# Fitting a minibinder to DinB

This site on the damage-inducible protein DinB from Terriglobia poses a mixed chemical problem. Exposed phenylalanines, valine and methionine lie beside histidine-rich helices, so a binder must cover greasy side chains while also accommodating polar ones.

Target sequence: MNPAEAKGIANMWIEGIEREYETTKKVVAAIPESQLDFKLGDKGRTMRELAWHLVASEAWFADGIIKGDFSHAEAAAPAGGVSAMTAFYNNELPGKIAKVKQLSGDDLSKIINFFGVMQVPNVMLLGFWNNHSIHHRGQLSTYLRAVNAHVPSIYGGSADEPFQMPAGA

Starting 78-residue minibinder: MHRQLTKSVVEALEDAIELLEENGEDTSEAEEILEEAKEIYENELDDQELLAKLYRRFFAFMSEFEGFNFYFYMIDAI

Co-folded model of the target and the binder:
Amino acid sequence: MNPAEAKGIANMWIEGIEREYETTKKVVAAIPESQLDFKLGDKGRTMRELAWHLVASEAWFADGIIKGDFSHAEAAAPAGGVSAMTAFYNNELPGKIAKVKQLSGDDLSKIINFFGVMQVPNVMLLGFWNNHSIHHRGQLSTYLRAVNAHVPSIYGGSADEPFQMPAGA
Amino acid sequence: MHRQLTKSVVEALEDAIELLEENGEDTSEAEEILEEAKEIYENELDDQELLAKLYRRFFAFMSEFEGFNFYFYMIDAI
Repeated sequence: MNPAEAKGIANMWIEGIEREYETTKKVVAAIPESQLDFKLGDKGRTMRELAWHLVASEAWFADGIIKGDFSHAEAAAPAGGVSAMTAFYNNELPGKIAKVKQLSGDDLSKIINFFGVMQVPNVMLLGFWNNHSIHHRGQLSTYLRAVNAHVPSIYGGSADEPFQMPAGA
Repeated sequence: MHRQLTKSVVEALEDAIELLEENGEDTSEAEEILEEAKEIYENELDDQELLAKLYRRFFAFMSEFEGFNFYFYMIDAI
């Protein structure tokens, strides 16, 4: 993959990441504080663990792509609940996305030894970031439904936020 | 991130062993990898080369099963 191709691919994924960021904010903010210990089954993550993993993993991917190195740890969960997790997401992600946008094609075409098992161009990890976030956000939306919380619309409405026709249609 | 992946490895191997036992198949390799994964997870070991060695062994074992996919596994695991 040449640097110009890497930059073109990066622009596509970054546009998606920015769009998904706004939706992820809504879903995390919808978590009832009283439900943070809820689990689906004995082996599942708690609501708290799932929500924190969702937002912390995005920061982890961003930092790794910026550095070209994924040896760092995921950020530790903050004290507090939903407001602490949303504050982290709101305060940290926009600056990291801005840094990702500034990466050169050379930075983006660098080969990463991902978890020591797979050699991938750094730019492809933008795709992994986005798909990983969408997957876990889907899990989180299911948790919200399971506890009878408000489920925000993601792509085309939800039972609580139905799709609306544009005004003047 | 290694904590989430190592936990997933432990759980996947526990499930694989149960299935192999139900089918009367040899579980010895899965059990060996499981013991290493449990030691790493339970003791919170974070040596990068130790972790990479575990993951290479695990994925090599799992790749012998038809339909296993690294990308899809990782999406859920981490």

All structures and binding effects described here are predicted by computation, and none is measured. Each trial mutates the running best, initially the starting design, and is compared with it. Mutations always refer to the binder.

## The chain ends and their neighboring helices

Q: In trial 1, what does M1->Q/I78->L do at the binder's two ends?

A: Predicted affinity falls. Binder M1 packs against target H53, S57, W60 and F115. Glutamine gives up H53 and S57, reaching target A73 and the H72 backbone instead. At the other end, leucine keeps the backbone hydrogen bonds to target H53 and H132 and adds packing on F114 and F128. Losing methionine's nonpolar fit may be the cost, but neither mutation is isolated.

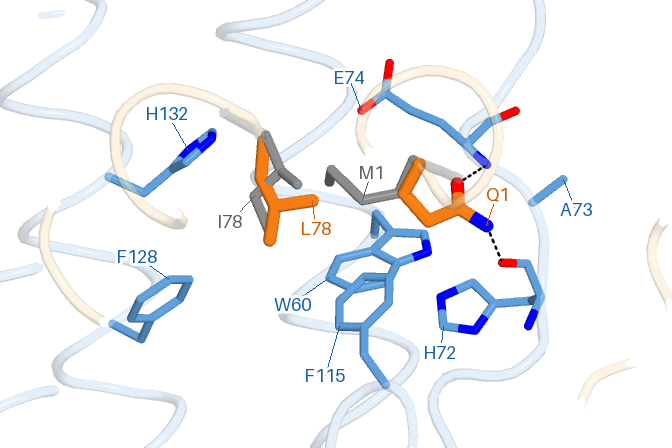
M1->Q and I78->L near target W60, F115, F128 and H132, with old side chains gray, new ones orange and target residues blue. Each close-up shows one of several predicted models, with close polar atoms joined by dashes; the discussion ignores those that don't recur across predictions.

Q: How does Q4->N/V10->I/F70->Y fare in trial 2?

A: It is strongly disfavored by the calculation, which cannot place the binder reliably. In the running best, Q4 hydrogen-bonds to target H53 and E74, V10 makes no lasting contact, and F70 rests on target V117 and M118. Tyrosine's hydroxyl might suit that greasy patch poorly, though there is no dependable structure to check.

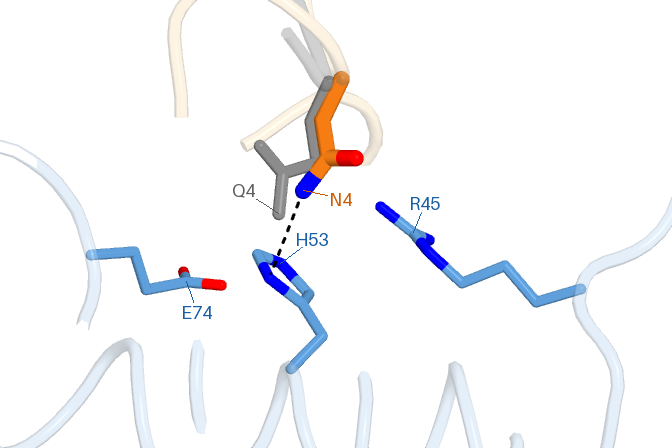
Q4->N beside target R45, H53 and E74.

Q: Trial 3 makes M1->Q/A52->L/F70->I. What follows?

A: Predicted affinity falls. Binder Q1 again leaves target H53 and S57, this time bonding to E74. L52 presses on target F115, which alanine only brushed, and I70 stays on target V117 and M118. Binder I75 and D76 lose hydrogen bonds to target H136 and Q139, respectively. The added nonpolar contact apparently does not cover these losses.

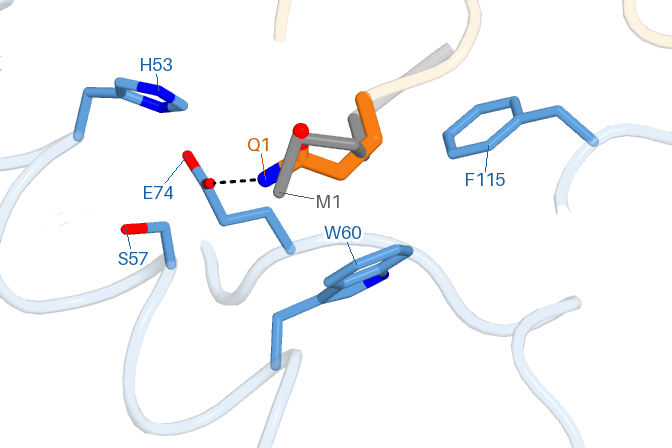
M1->Q among target H53, S57, W60, E74 and F115.

Q: What is the effect of D15->N/Y71->M in trial 4?

A: Predicted affinity falls sharply, and the binding pose becomes uncertain. Binder D15 only grazes target K43, while Y71 packs on target F128 and hydrogen-bonds to N131. The pair removes a negative charge and an aromatic ring together, so the cause stays open.

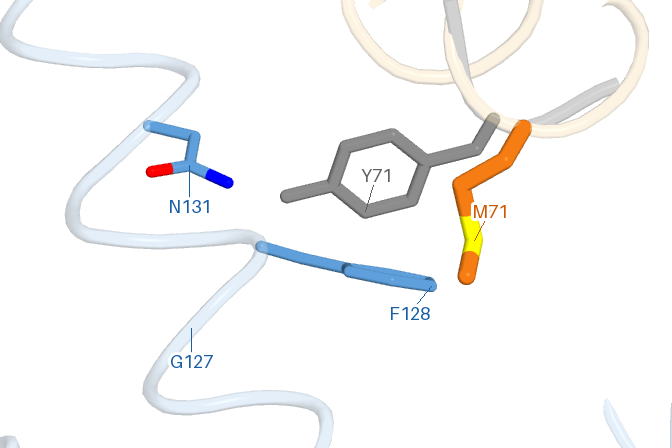
Y71->M beside target G127, F128 and N131.

Q: Trial 5 enlarges two alanines, A52->L/A77->L. How does the calculation respond?

A: It strongly disfavors the pair and finds no trustworthy pose. Binder A52 sits just at the edge of target F115 and G116, and A77 at the edge of target R45. Such light contact need not mean spare room, and leucine may crowd either spot.

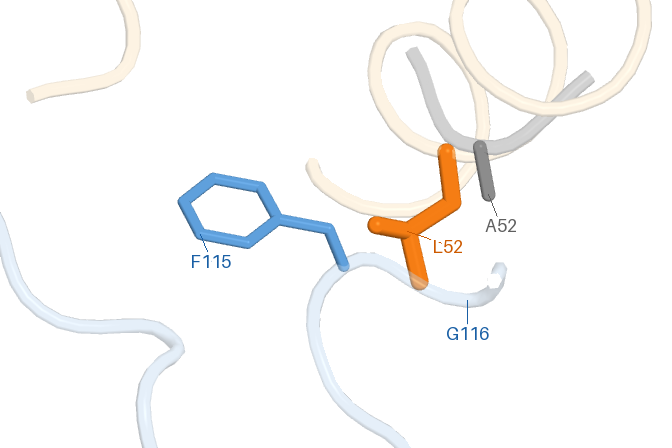
A52->L next to target F115 and G116.

Q: Where does Q4->N/E21->K/K38->R lead in trial 6?

A: Predicted affinity rises, and all three mutations enter the running best. The shorter N4 loses glutamine's hydrogen bonds and only skims target R45, H53 and E74. Binder positions 21 and 38 stay clear of the target, so the contacts do not explain the gain. Since Q4->N also appeared in trial 2, it is unlikely to have caused that setback alone.

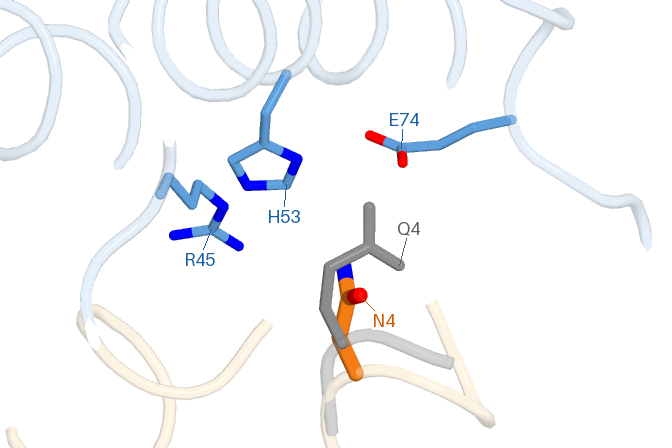
Q4->N near target R45, H53 and E74.

## Helix 4 and the surrounding interface

Q: What comes of A52->V/Y71->F/I75->S in trial 7?

A: Predicted affinity falls steeply. Binder I75 lies across target F128, N131, H132 and H135, whereas serine retains only the backbone hydrogen bond to H136. F71 trades tyrosine's contacts with target F128 and N131 for M118, and V52 meets target G116. Stripping away isoleucine's broad packing is a plausible cause, though unproven.

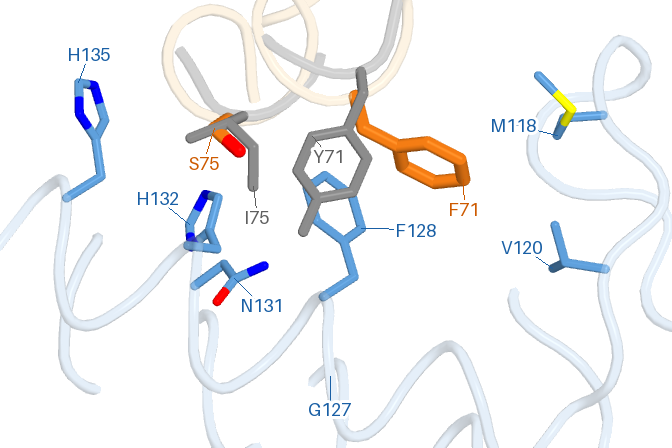
I75->S and Y71->F near target M118, F128, N131, H132 and H135.

Q: How is Y55->L/I78->P judged in trial 8?

A: The calculation strongly disfavors it and yields no reliable complex. Binder Y55 normally packs on target F115. I78 covers target F114, F115 and F128 while its backbone bonds to H53 and H132. Proline could distort that backbone, and leucine offers F115 no aromatic partner.

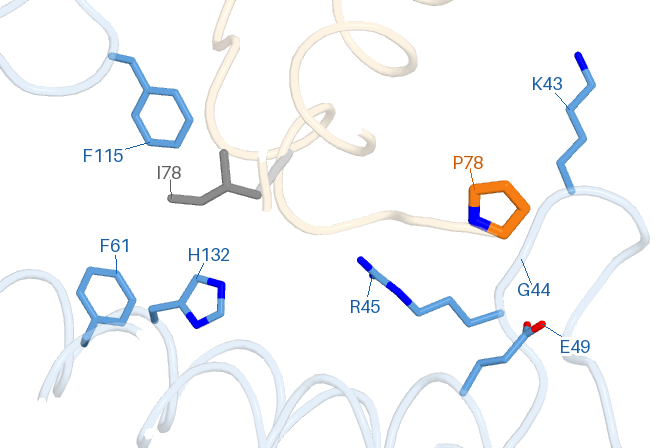
I78->P, overlaid on the earlier design's pose, near target R45, F61, F115 and H132.

Q: Trial 9 combines Y55->L/I75->F/D76->Q. What is predicted?

A: A large fall in affinity, with no convincing pose. Besides replacing the tyrosine on target F115, this puts a bulky ring where binder I75 fits against target F128, N131, H132 and H135. It also neutralizes binder D76, whose carboxylate hydrogen-bonds to target H135 and Q139. Any of the three could matter.

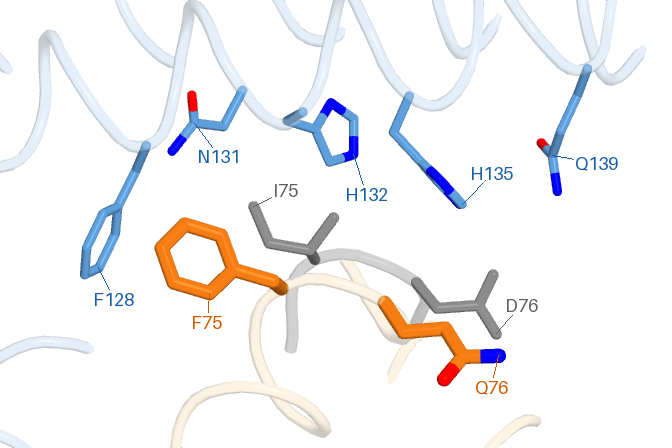
I75->F and D76->Q beside target F128, N131, H132, H135 and Q139.

Q: And M74->Q/D76->S/I78->Y in trial 10?

A: The set is heavily disfavored by the calculation, leaving the binder's placement unresolved. Binder M74 and I78 both lie on target F115 and F128, a surface probably ill suited to a polar amide or a larger phenol. Serine may also be too short to replace D76's bonds to target H135 and Q139.

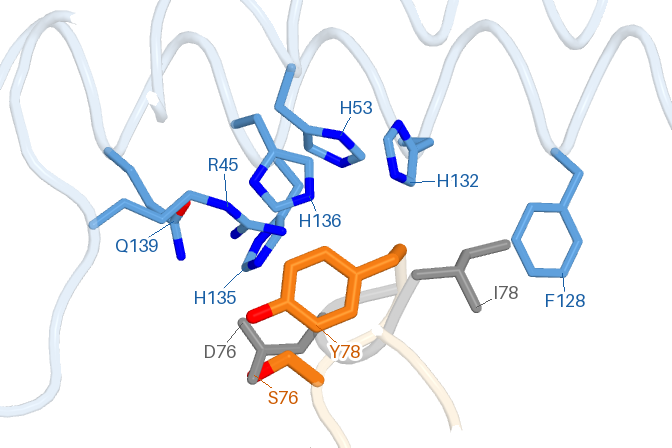
I78->Y and D76->S, superimposed on the earlier design's pose, near target H53, F128, H135 and Q139.

Q: Trial 11 introduces two glutamates, L19->E/Y71->E. What happens?

A: Predicted affinity rises, and both are carried forward. Binder position 19 has no steady contact before or after. E71 gives up tyrosine's hydrogen bond to target N131 and only brushes F128, while binder I78 loses its backbone bond to target H132. These losses cannot explain the gain, but they suggest that the ring at 71 is dispensable.

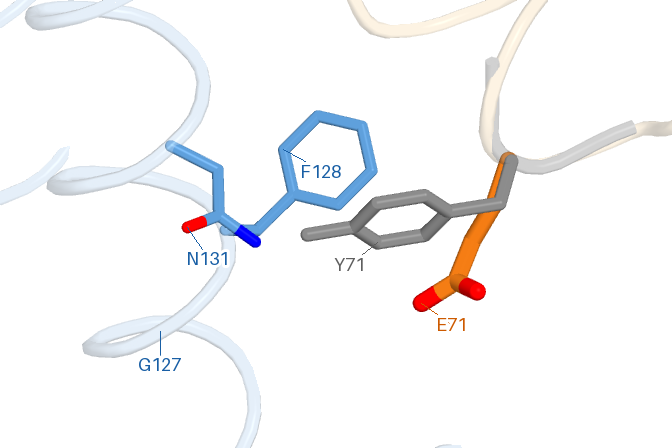
Y71->E near target G127, F128 and N131.

Q: What does H2->N/A52->M/E71->A bring in trial 12?

A: Predicted affinity falls a long way despite new contacts. Binder M52 packs on target F115 and G116, and A71 settles on target F128. However, N2 largely loses histidine's contact with target F115, and binder R56 stops packing on target V117. Crowding at 52, the lost ring or the lost charge could each contribute.

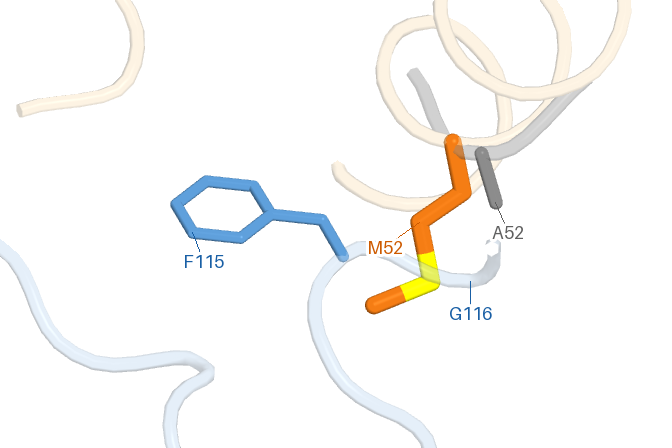
A52->M beside target F115 and G116.

## Around the target's nonpolar strands

Q: How does trial 13, E11->N/F70->M, compare?

A: It is favored by the calculation and becomes the running best. Binder position 11 stays off the target, and M70 keeps phenylalanine's partners, target V117 and M118. Binder M74 gains target V117 as R56 loses it, and D76 adds packing on target H135 and a bond to Q139. Flexible methionine may let helix 4 seat better, although E11->N could share the credit.

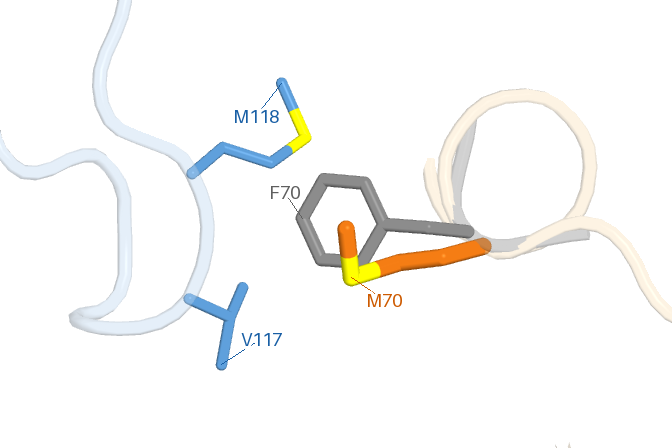
F70->M against target V117 and M118.

Q: What is the result of L5->K/A52->P/I75->L in trial 14?

A: Predicted affinity falls markedly. Binder K5 keeps leucine's contact with target F115 and reaches W60, while binder M1 loses target H53, S57 and W60. P52 packs on target F115 but may strain helix 3. L75 retains isoleucine's partners and adds target H132. Displacement of M1, perhaps by lysine, is the clearest visible cost.

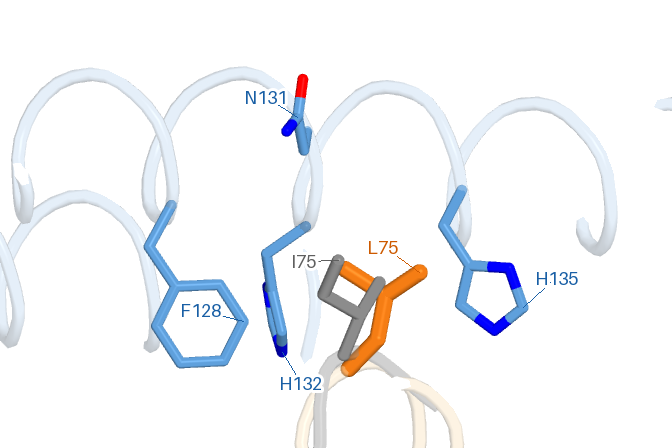
I75->L among target F128, N131, H132 and H135.

Q: Trial 15 makes A52->S/Y55->K/M74->Y. How does it fare?

A: The calculation strongly disfavors it, with no credible pose. All three positions border target F115. Serine adds polarity there, lysine swaps a ring for a charge, and tyrosine is stiffer and bulkier than binder M74, which fits against target F114, F115 and V117. Together they probably spoil the nonpolar fit.

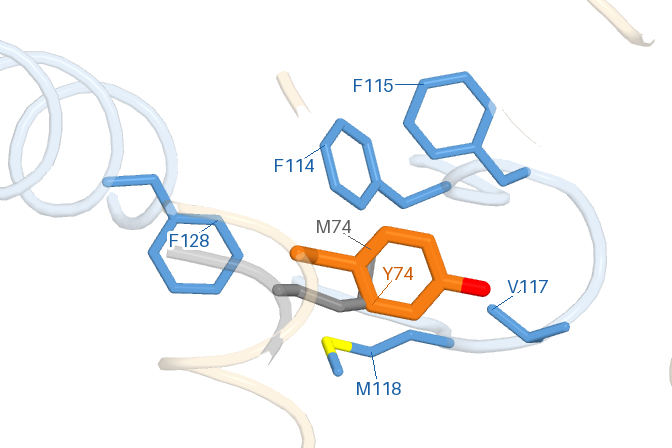
M74->Y near target F114, F115, V117, M118 and F128.

Q: What do two valines, A52->V/D76->V, do in trial 16?

A: Predicted affinity falls. Binder V76 still packs on target H135, but its side chain cannot make aspartate's hydrogen bonds to H135 and Q139. V52 meets target G116, while binder Q48 loses target S71 and M74 loses target V117. The missing bonds are a reasonable suspect, as is valine's poorer fit in a helix.

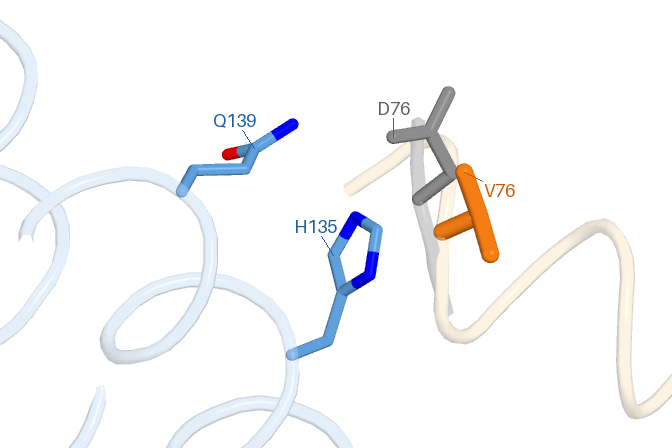
D76->V next to target H135 and Q139.

Q: In trial 17, what does F59->L/I78->L give?

A: A large fall in predicted affinity. Binder L59 still touches target V117. L78 stays on target F114, F115 and F128, loses packing on H132 and gains a backbone bond to R45. Binder M74 slips off target V117, and D76 stops packing on target H135. These modest shifts only partly explain the drop, suggesting that exact shape matters.

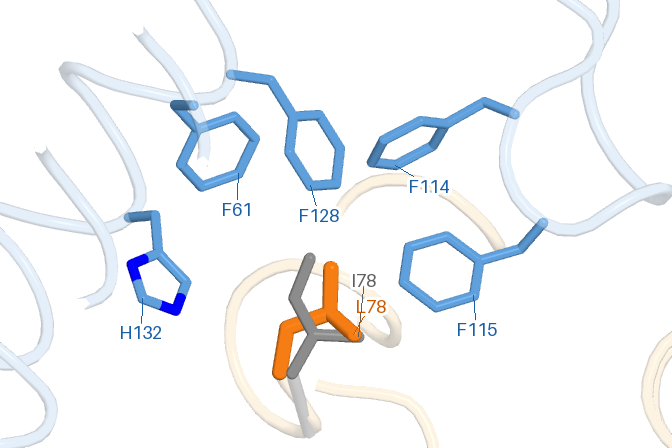
I78->L among target F61, F114, F115, F128 and H132.

## What this target wants

The overall best is the design from trial 13, carrying Q4->N/E11->N/L19->E/E21->K/K38->R/F70->M/Y71->E. Its predicted affinity is far above the start's, and its interface is modelled with confidence.

Final sequence: MHRNLTKSVVNALEDAIEELKENGEDTSEAEEILEEAREIYENELDDQELLAKLYRRFFAFMSEFEGFNMEFYMIDAI

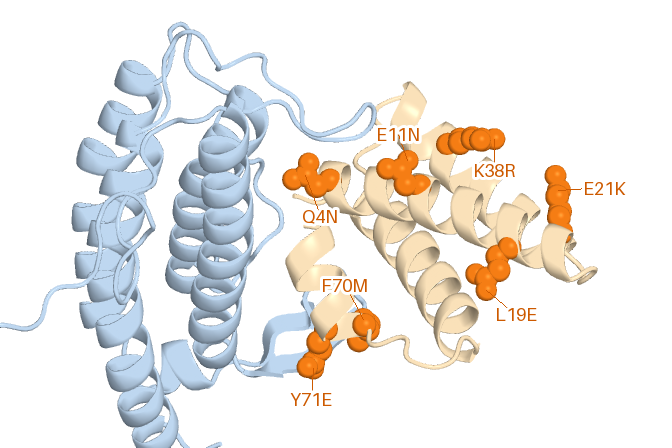
The final complex, with the target pale blue, the binder pale orange and side chains that differ from the start as orange spheres.

Mutations always came in groups, so preferences at single positions are inferences. The predictions favor surrounding target F115 with binder H2, L5, Y55, M74 and I78. They favor nonpolar cover for the neighboring strands, with binder F59 on target V117 and flexible M70 on V117 and M118. Binder M1 supplies a long nonpolar side chain against target H53, S57 and W60, while the isoleucines at binder 75 and 78 fit around target F128.

Among polar contacts, the predictions favor keeping binder D76's carboxylate at target H135 and Q139. In the final model, binder N4 and the I78 backbone hydrogen-bond to target H53, and binder R56 bonds to the target G116 backbone. Binder position 71 accepts glutamate, which ends up against target M118.

The predictions argue against replacing the small alanine at binder 52, since every variant that did so lost ground. The same holds for removing the ring at 55, changing methionine 1 or 74, or substituting 75, 76 or 78, even conservatively. Extra contacts alone do not make a design favored here.